# Substitutions in a nanobody against GhoS

The target is GhoS from Pluralibacter, the endoribonuclease antitoxin of a type V toxin-antitoxin system.

Target sequence: MRHKHLGVFIITFAYPEALNEVHDKLTPLLLQYHFATVVADGHGVARPLPKDTWAIASFMSLSELTVFIKKIITIIPNFQPEIRVMTRDDYFSQAFSSQA

Starting nanobody: EVQLVESGGGVVQPGGSLRLSCAASGFTLSDYHMSWVRQAPGKGPEWVSSIFALIDFTLYADSVKGRFTISRDNSKNTLYLQMNSLRPEDTALYYCARDSLGGALLGGYFEFDHSSQGTLVTVSS

In silico complex, binder last:
């Protein structure tokens, strides 16, 4: 099965709303590294993700992926978001009512 | 006209070292995710290592971690693979490849738009 070599992860960025200009720089940068704003849930249904929440498919460990993301973020000067990375399964298992 | 030309293959005894080079022309190397791939006789391609566009972030297959180092020299537009502590199972045709804007490498599959012809590495006693 392809998923034995590939994990899907959900990344959230938290930063002050006053930094909305950063969003215009963050989006094309993350797209260049193939982060996505839509992800299939556990039933194969495409789910748009909230603002500042992204998905990526990767064979990296959670810790490797976190380092990778932190290095990407350094391209944007003066941007120090709180970064949370979790597996897709954990995201949707902990999803309270986000499926709406 | 994008071209990738590799060199540095050869015959080496187990425990030996080789450095592969991959000279790029027609594009700026650091703007693309770049990979080394190998193919042993009778087997399909096996991803070895990647370096990502714009950042100094590298990944390695478990079979080569700690022994191989990918790097690039932007002033020479050249990608390198330093291979140390070589084993007979490292015997393969090695080639470098440019990712079509990077996505396949993160997904555990390859989508290359250009690759080199390959250089043979033979590790035998």
């Amino acid at each position: 099965m392809r998923h034995k070599h590939l994990g899907v992860f959900i990344i959230t960025f938290a930063y002050p709303e006053a930094l909305n200009e950063v969003h215009d720089k963050l989006t094309p940068l993350l797209l260049q590294y193939h982060f996505a704003t839509v992800v299939a849930d556990g039933h194969g249904v495409a789910r748009p993700l909230p603002k500042d929440t992204w998905a990526i498919a990767s064979f990296m460990s959670l810790s490797e992926l976190t380092v990778f993301i932190k290095k990407i973020i350094t391209i944007i000067p003066n941007f120090q978001p709180e970064i949370r990375v979790m597996t897709r399964d954990d995201y949707f298992s902990q999803a309270f009512s986000s499926q709406a | 006209e994008v071209q990738l030309v590799e060199s540095g293959g050869g015959v080496v005894q187990p425990g030996g070292s080789l450095r592969l080079s991959c000279a790029a022309s027609g594009f700026t190397l650091s703007d693309y995710h770049m990979s080394w791939v190998r193919q042993a006789p009778g087997k399909g391609p096996e991803w070895v290592s990647s370096i990502f566009a714009l950042i100094d972030f590298t990944l390695y297959a478990d079979s080569v971690k700690g022994r191989f180092t990918i790097s690039r020299d932007n002033s020479k537009n050249t990608l390198y693979l330093q291979m140390n502590s070589l084993r007979p199972e490292d015997t393969a045709l090695y080639y470098c490849a440019r990712d079509s804007l990077g996505g396949a490498l993160l997904g555990g599959y390859f989508e290359f738009d250009h690759s080199s012809q390959g250089t043979l590495v033979t590790v035998s006693s």

The site on GhoS includes helical residues (Gln32, Tyr33, Val67, Phe68, Lys71, Ile72, Ile75), a strand from Ile56 to Ser58, and loop residues such as His34, Phe59 and Met60. Numbering is sequential along each chain and follows no antibody scheme.

All structures here are models, and their effects on binding are predicted rather than measured. Each round modifies the best design so far, called the template, and is compared with it.

## Round 1: phenylalanine 57 to leucine

The binder's Phe57 rests against target Met60, Val67, Phe68 and Lys71. With leucine, the design ranks worse. It cannot be placed reliably, perhaps because a smaller aliphatic side chain covers less of this patch.

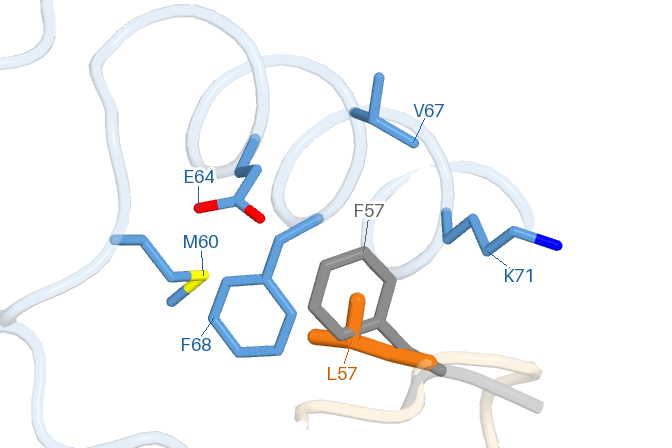
Phenylalanine 57 (gray) to leucine (orange), overlaid on the template's pose, with target Met60, Val67, Phe68 and Lys71 in blue. Only one of the repeated predictions is pictured each time, with dashes for its possible hydrogen bonds; the text goes by what most predictions agree on, which may be fewer bonds.

## Round 2: phenylalanine 52 to valine, glycine 107 to phenylalanine

Binder Phe52 touches target Phe68, while Gly107 has no consistent partner. The pair is computed to be unfavorable, and its pose is uncertain. Either the lost ring or the added bulk could be responsible.

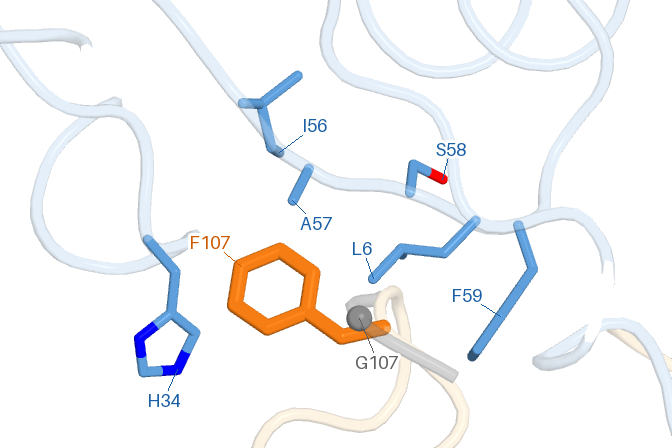
Glycine 107 to phenylalanine, with target Leu6, His34 and Ile56 through Phe59.

## Round 3: glycine 103 to leucine, leucine 106 to methionine

In the binder, Gly103 makes a backbone hydrogen bond to target His34, and Leu106 lies against target Phe68. Predicted binding is weaker after these substitutions, and no dependable pose emerges. Leucine may crowd the loop, but its effect cannot be separated from methionine's.

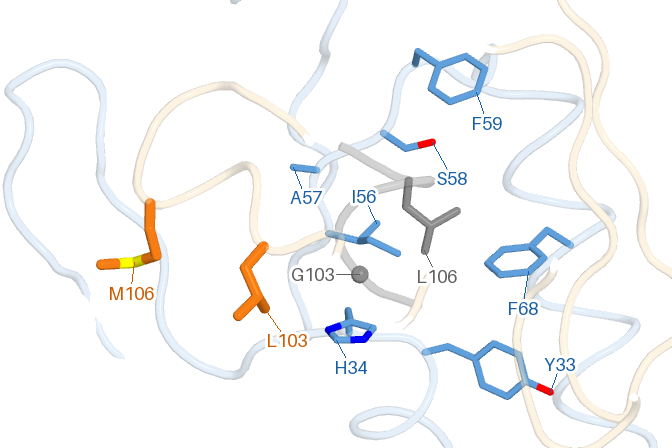
Glycine 103 to leucine and leucine 106 to methionine, overlaid on the template's pose, with target Tyr33, His34, Phe59 and Phe68.

## Round 4: isoleucine 55 to leucine

The binder's Ile55 nestles among target Tyr33, Phe68, Lys71, Ile72 and Ile75. Leucine ranks lower and leaves the placement unresolved. Since the two are isomers, this hydrophobic pocket probably discriminates by where the side chain branches.

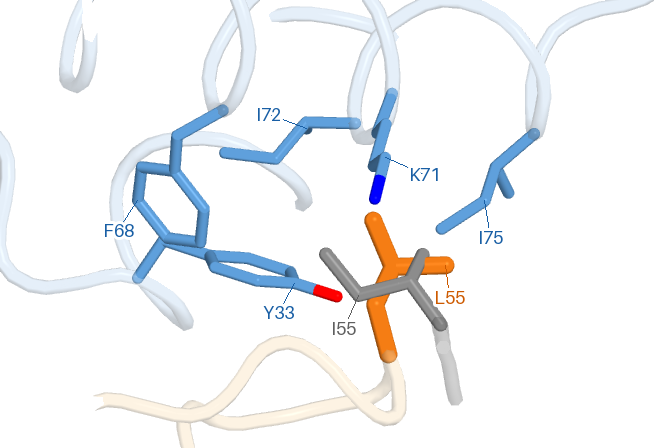
Isoleucine 55 to leucine, with target Tyr33, Phe68, Lys71, Ile72 and Ile75.

## Round 5: tyrosine 109 to glutamine

Binder Tyr109 has no persistent target contact in this template. Glutamine is predicted to be tolerated, ranking about the same, and is not adopted. It finds no steady partner either, which may explain the indifference.

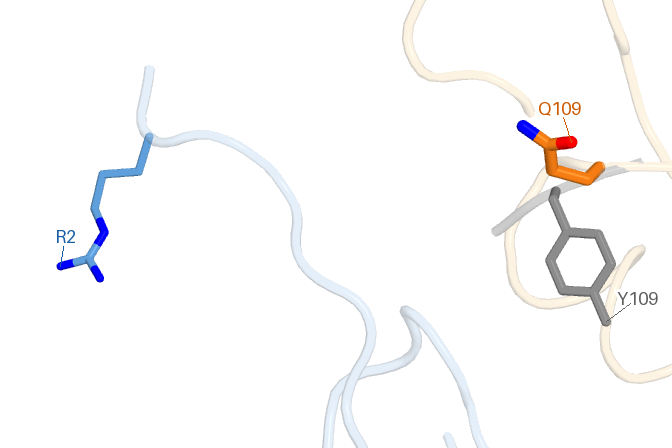
Tyrosine 109 to glutamine, with target Arg2.

## Round 6: leucine 54 to arginine

The binder's Leu54 only grazes target Gln32, Tyr33 and Ile75. Arginine ranks better and enters the template. It hydrogen-bonds to Gln32, suggesting that a long polar side chain suits this rim of the hydrophobic patch.

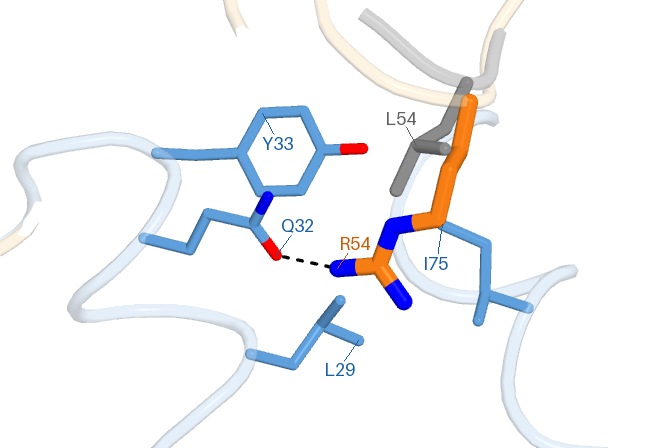
Leucine 54 to arginine, with target Leu29, Gln32, Tyr33 and Ile75.

## Round 7: phenylalanine 57 to threonine

Binder Phe57 still covers target Met60, Val67, Phe68 and Lys71. Threonine is predicted to be severely damaging, with no trustworthy pose. It is probably too short and polar to replace the ring.

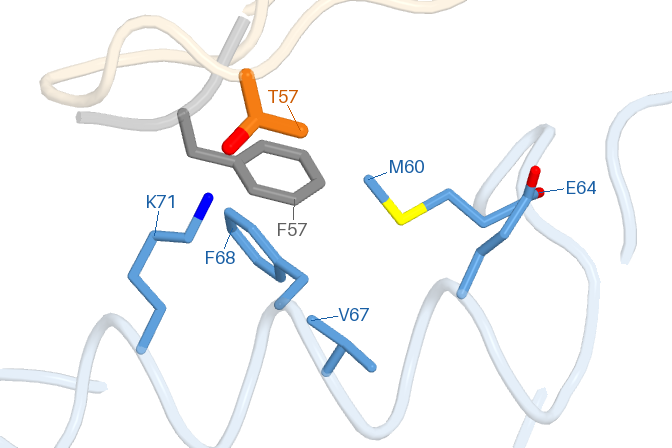
Phenylalanine 57 to threonine, with target Met60, Val67, Phe68 and Lys71.

## Round 8: phenylalanine 57 to tyrosine

This substitution adds a hydroxyl to the binder ring lying on that same patch. The variant ranks far worse. Its geometry is uncertain, but the hydroxyl may lack room or be buried without a hydrogen-bond partner.

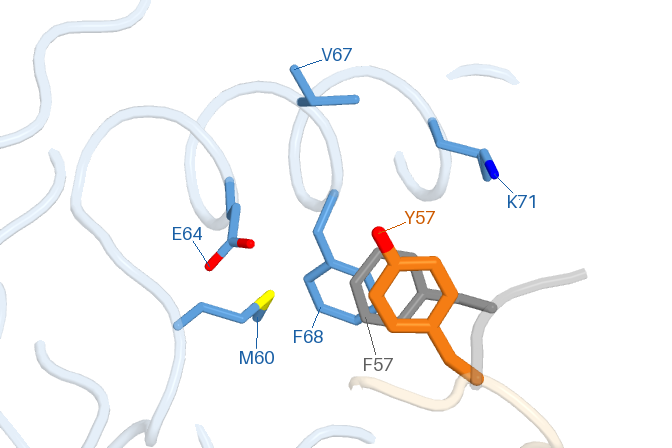
Phenylalanine 57 to tyrosine, with target Met60, Val67, Phe68 and Lys71.

## Round 9: leucine 101 to asparagine

In the current template, binder Leu101 just brushes target Gln32. Asparagine is computed to be favorable and is kept. It settles against Gln32, plausibly because an amide suits this polar neighbor better than a hydrocarbon does.

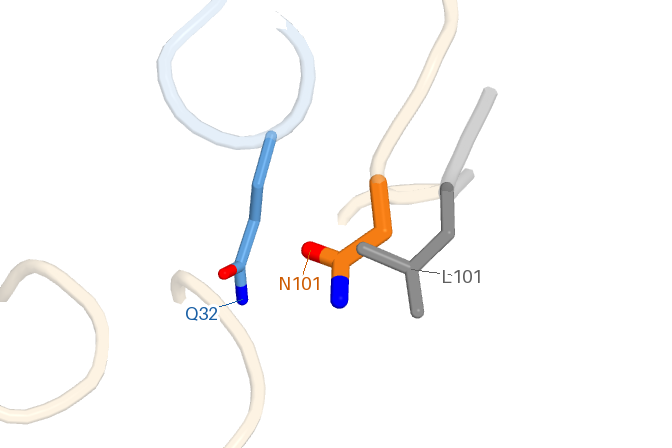
Leucine 101 to asparagine, with target Gln32.

## Round 10: aspartate 56 to glutamine

The binder's Asp56 makes a backbone hydrogen bond to target Lys71. With glutamine, predicted binding is much weaker and the pose is unsettled. A backbone contact alone does not explain this; aspartate may shape the loop or complement the lysine's charge.

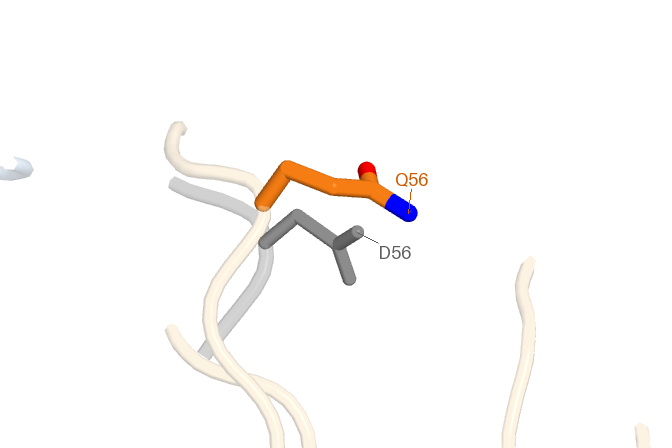
Aspartate 56 to glutamine, with no target residue near enough to draw.

## Round 11: tyrosine 109 to alanine

Binder Tyr109 now leans on target Phe59. Alanine ranks lower and holds no steady contact. Lost aromatic packing is a likely cause, since glutamine was tolerated in a template that lacked this contact.

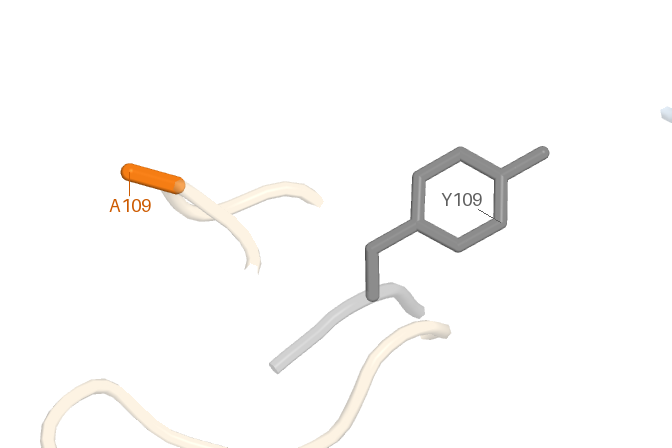
Tyrosine 109 to alanine, with the old binder overlaid on the new pose and no target residue in drawing range.

## Round 12: aspartate 31 to asparagine

The binder's Asp31 forms a backbone hydrogen bond to target Gln32. Asparagine is predicted to be advantageous and joins the template. That bond persists, while binder Asp62 loses a salt bridge to target Lys4, so the contacts do not explain the gain.

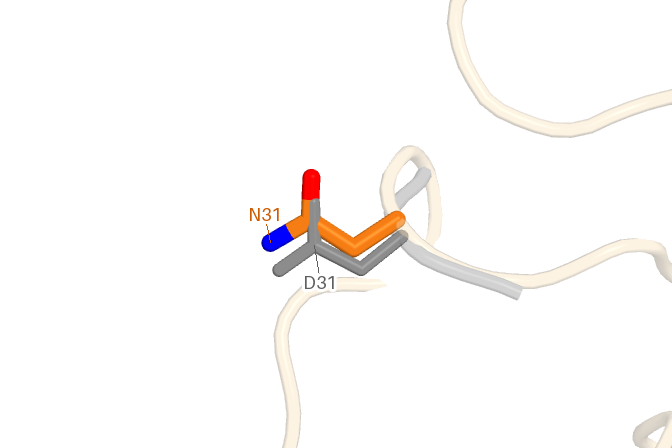
Aspartate 31 to asparagine, with no target residue close enough to show.

## Round 13: asparagine 101 to histidine, glutamate 111 to glycine

Binder Asn101 sits against target Gln32, and Glu111 has no regular partner. Together the substitutions rank higher, and both are carried forward.

The pose shifts, leaving His101 lightly touching target His34 and Gly111 without steady contact. Binder Gly103 loses its bond to His34, but Leu105 now packs against target Ile56 and makes backbone hydrogen bonds to Ser58 and to the main chain of Phe59. This new seating along the strand may explain the gain, though neither substitution can be credited alone.

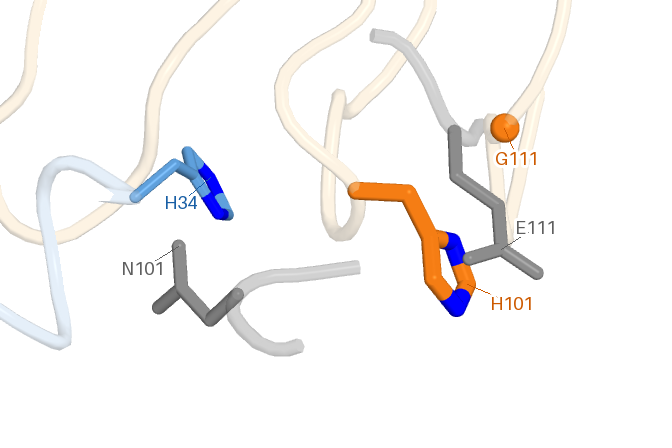
Asparagine 101 to histidine and glutamate 111 to glycine, with target His34 and the old binder overlaid on the new pose.

## Round 14: histidine 33 to leucine

The binder's His33 hydrogen-bonds to the backbone of target Gln32 and lies against target Tyr33. Leucine ranks far lower, without a reliable placement. Its side chain offers neither a hydrogen bond nor a ring, which probably accounts for the drop.

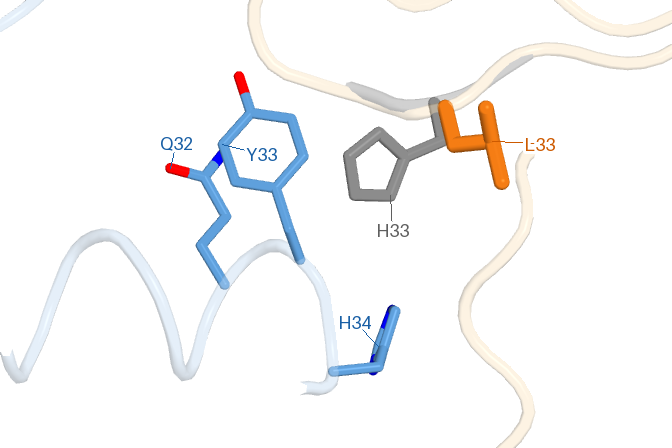
Histidine 33 to leucine, overlaid on the template's pose, with target Gln32, Tyr33 and His34.

## Round 15: phenylalanine 57 to tyrosine, glycine 102 to phenylalanine

Binder Phe57 occupies its patch around target Phe68, while Gly102 makes a backbone hydrogen bond to target His34. The combination is computed to be highly unfavorable, and its pose is ambiguous. Tyrosine alone was already very costly, so this says little about position 102.

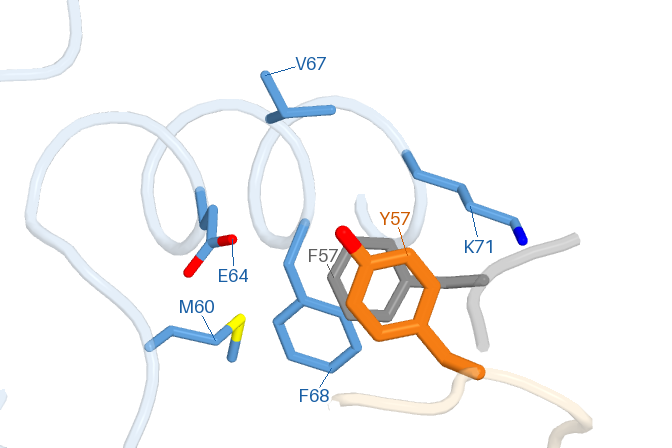
Phenylalanine 57 to tyrosine, with target Met60, Glu64, Val67, Phe68 and Lys71.

## Round 16: leucine 59 to glutamine, glycine 102 to tyrosine

The binder's Leu59 contacts target Phe59 and Met60, and Gly102 has its backbone bond to target His34. This variant ranks far worse and cannot be positioned with confidence. Glutamine may suit those nonpolar neighbors poorly, tyrosine may crowd the loop, or both.

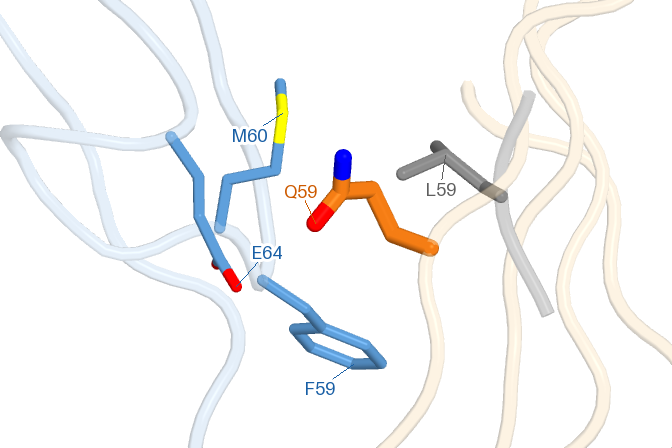
Leucine 59 to glutamine, with target Phe59, Met60 and Glu64.

## Round 17: serine 100 to histidine

Binder Ser100 makes only glancing contact with target His34. Predicted binding is much weaker with histidine. His100 gains a backbone hydrogen bond to His34, but binder Gly102 loses its own, and Leu105 exchanges packing against His34 for target Met60. The larger residue seems to disturb a loop arrangement worth more than the new bond.

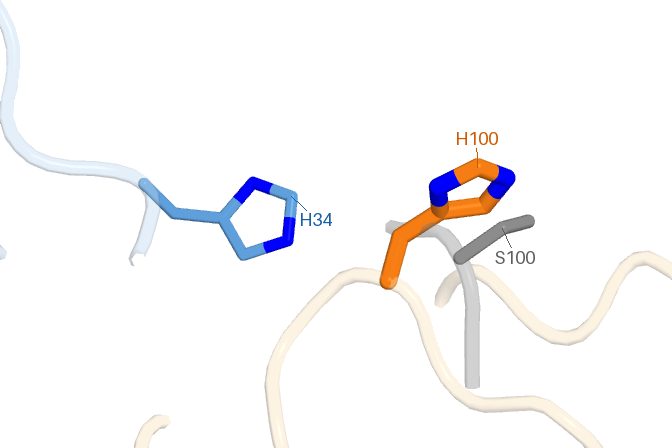
Serine 100 to histidine, with target His34.

## Round 18: phenylalanine 57 to tyrosine

Tyrosine is now tried alone in the current template, where Phe57 meets target Met60, Val67, Phe68 and Lys71. It ranks far lower, with no well-defined pose. The intervening substitutions apparently do nothing to accommodate the hydroxyl.

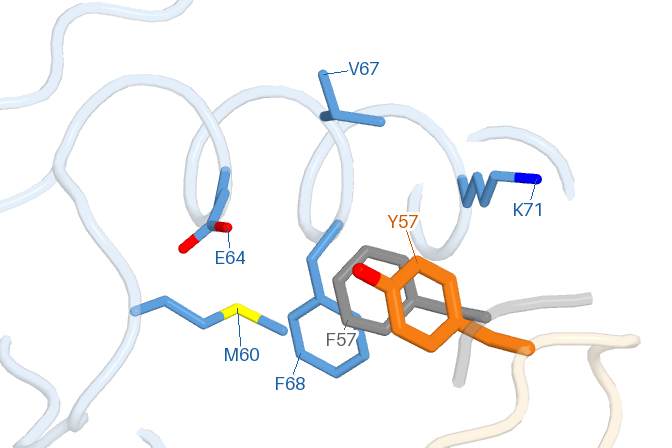
Phenylalanine 57 to tyrosine, with target Met60, Val67, Phe68 and Lys71.

## The resulting design

The best design is the template from round 13, which ranks far better than the start. It carries aspartate 31 to asparagine, leucine 54 to arginine, leucine 101 to histidine (by way of asparagine) and glutamate 111 to glycine. Its interface is modelled with confidence.

Final sequence: EVQLVESGGGVVQPGGSLRLSCAASGFTLSNYHMSWVRQAPGKGPEWVSSIFARIDFTLYADSVKGRFTISRDNSKNTLYLQMNSLRPEDTALYYCARDSHGGALLGGYFGFDHSSQGTLVTVSS

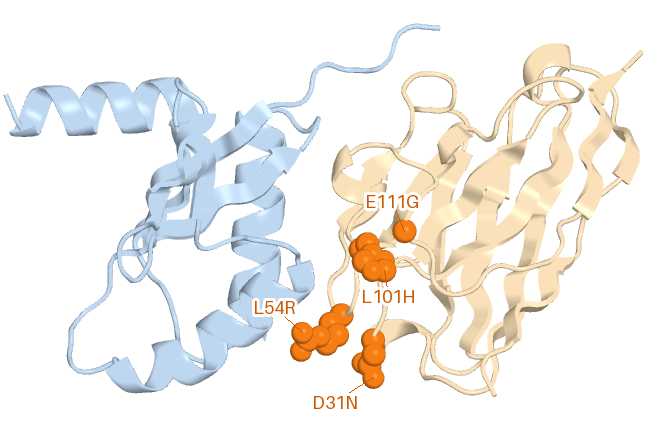
The whole final complex, with the target pale blue, the binder pale orange and side chains that differ from the start as orange spheres.

## What GhoS wants from a binder

The predictions favor a closely fitted hydrophobic center over target Phe68 and its neighbors. At binder position 55, isoleucine is preferred to leucine. At 57, phenylalanine outranks leucine and far outranks threonine and tyrosine, so even conservative changes are best avoided. Binder Phe52 and Leu59 extend the nonpolar contact, although they were only changed in paired substitutions.

Around that center, the models favor polar side chains: histidine at binder position 33 and arginine at 54, both hydrogen-bonded to target Gln32. Asparagine at 31 and aspartate at 56 are also preferred, for less evident reasons.

In the binder's long third loop, the favored arrangement combines His101 with Gly111, bonds the Gly102 backbone to target His34 and lays Leu105 along the target strand. Tyrosine is preferred to alanine at 109. Histidine at 100 is best avoided, and bulky replacements for glycines 102, 103 and 107 deserve caution, though each was tested only alongside another substitution.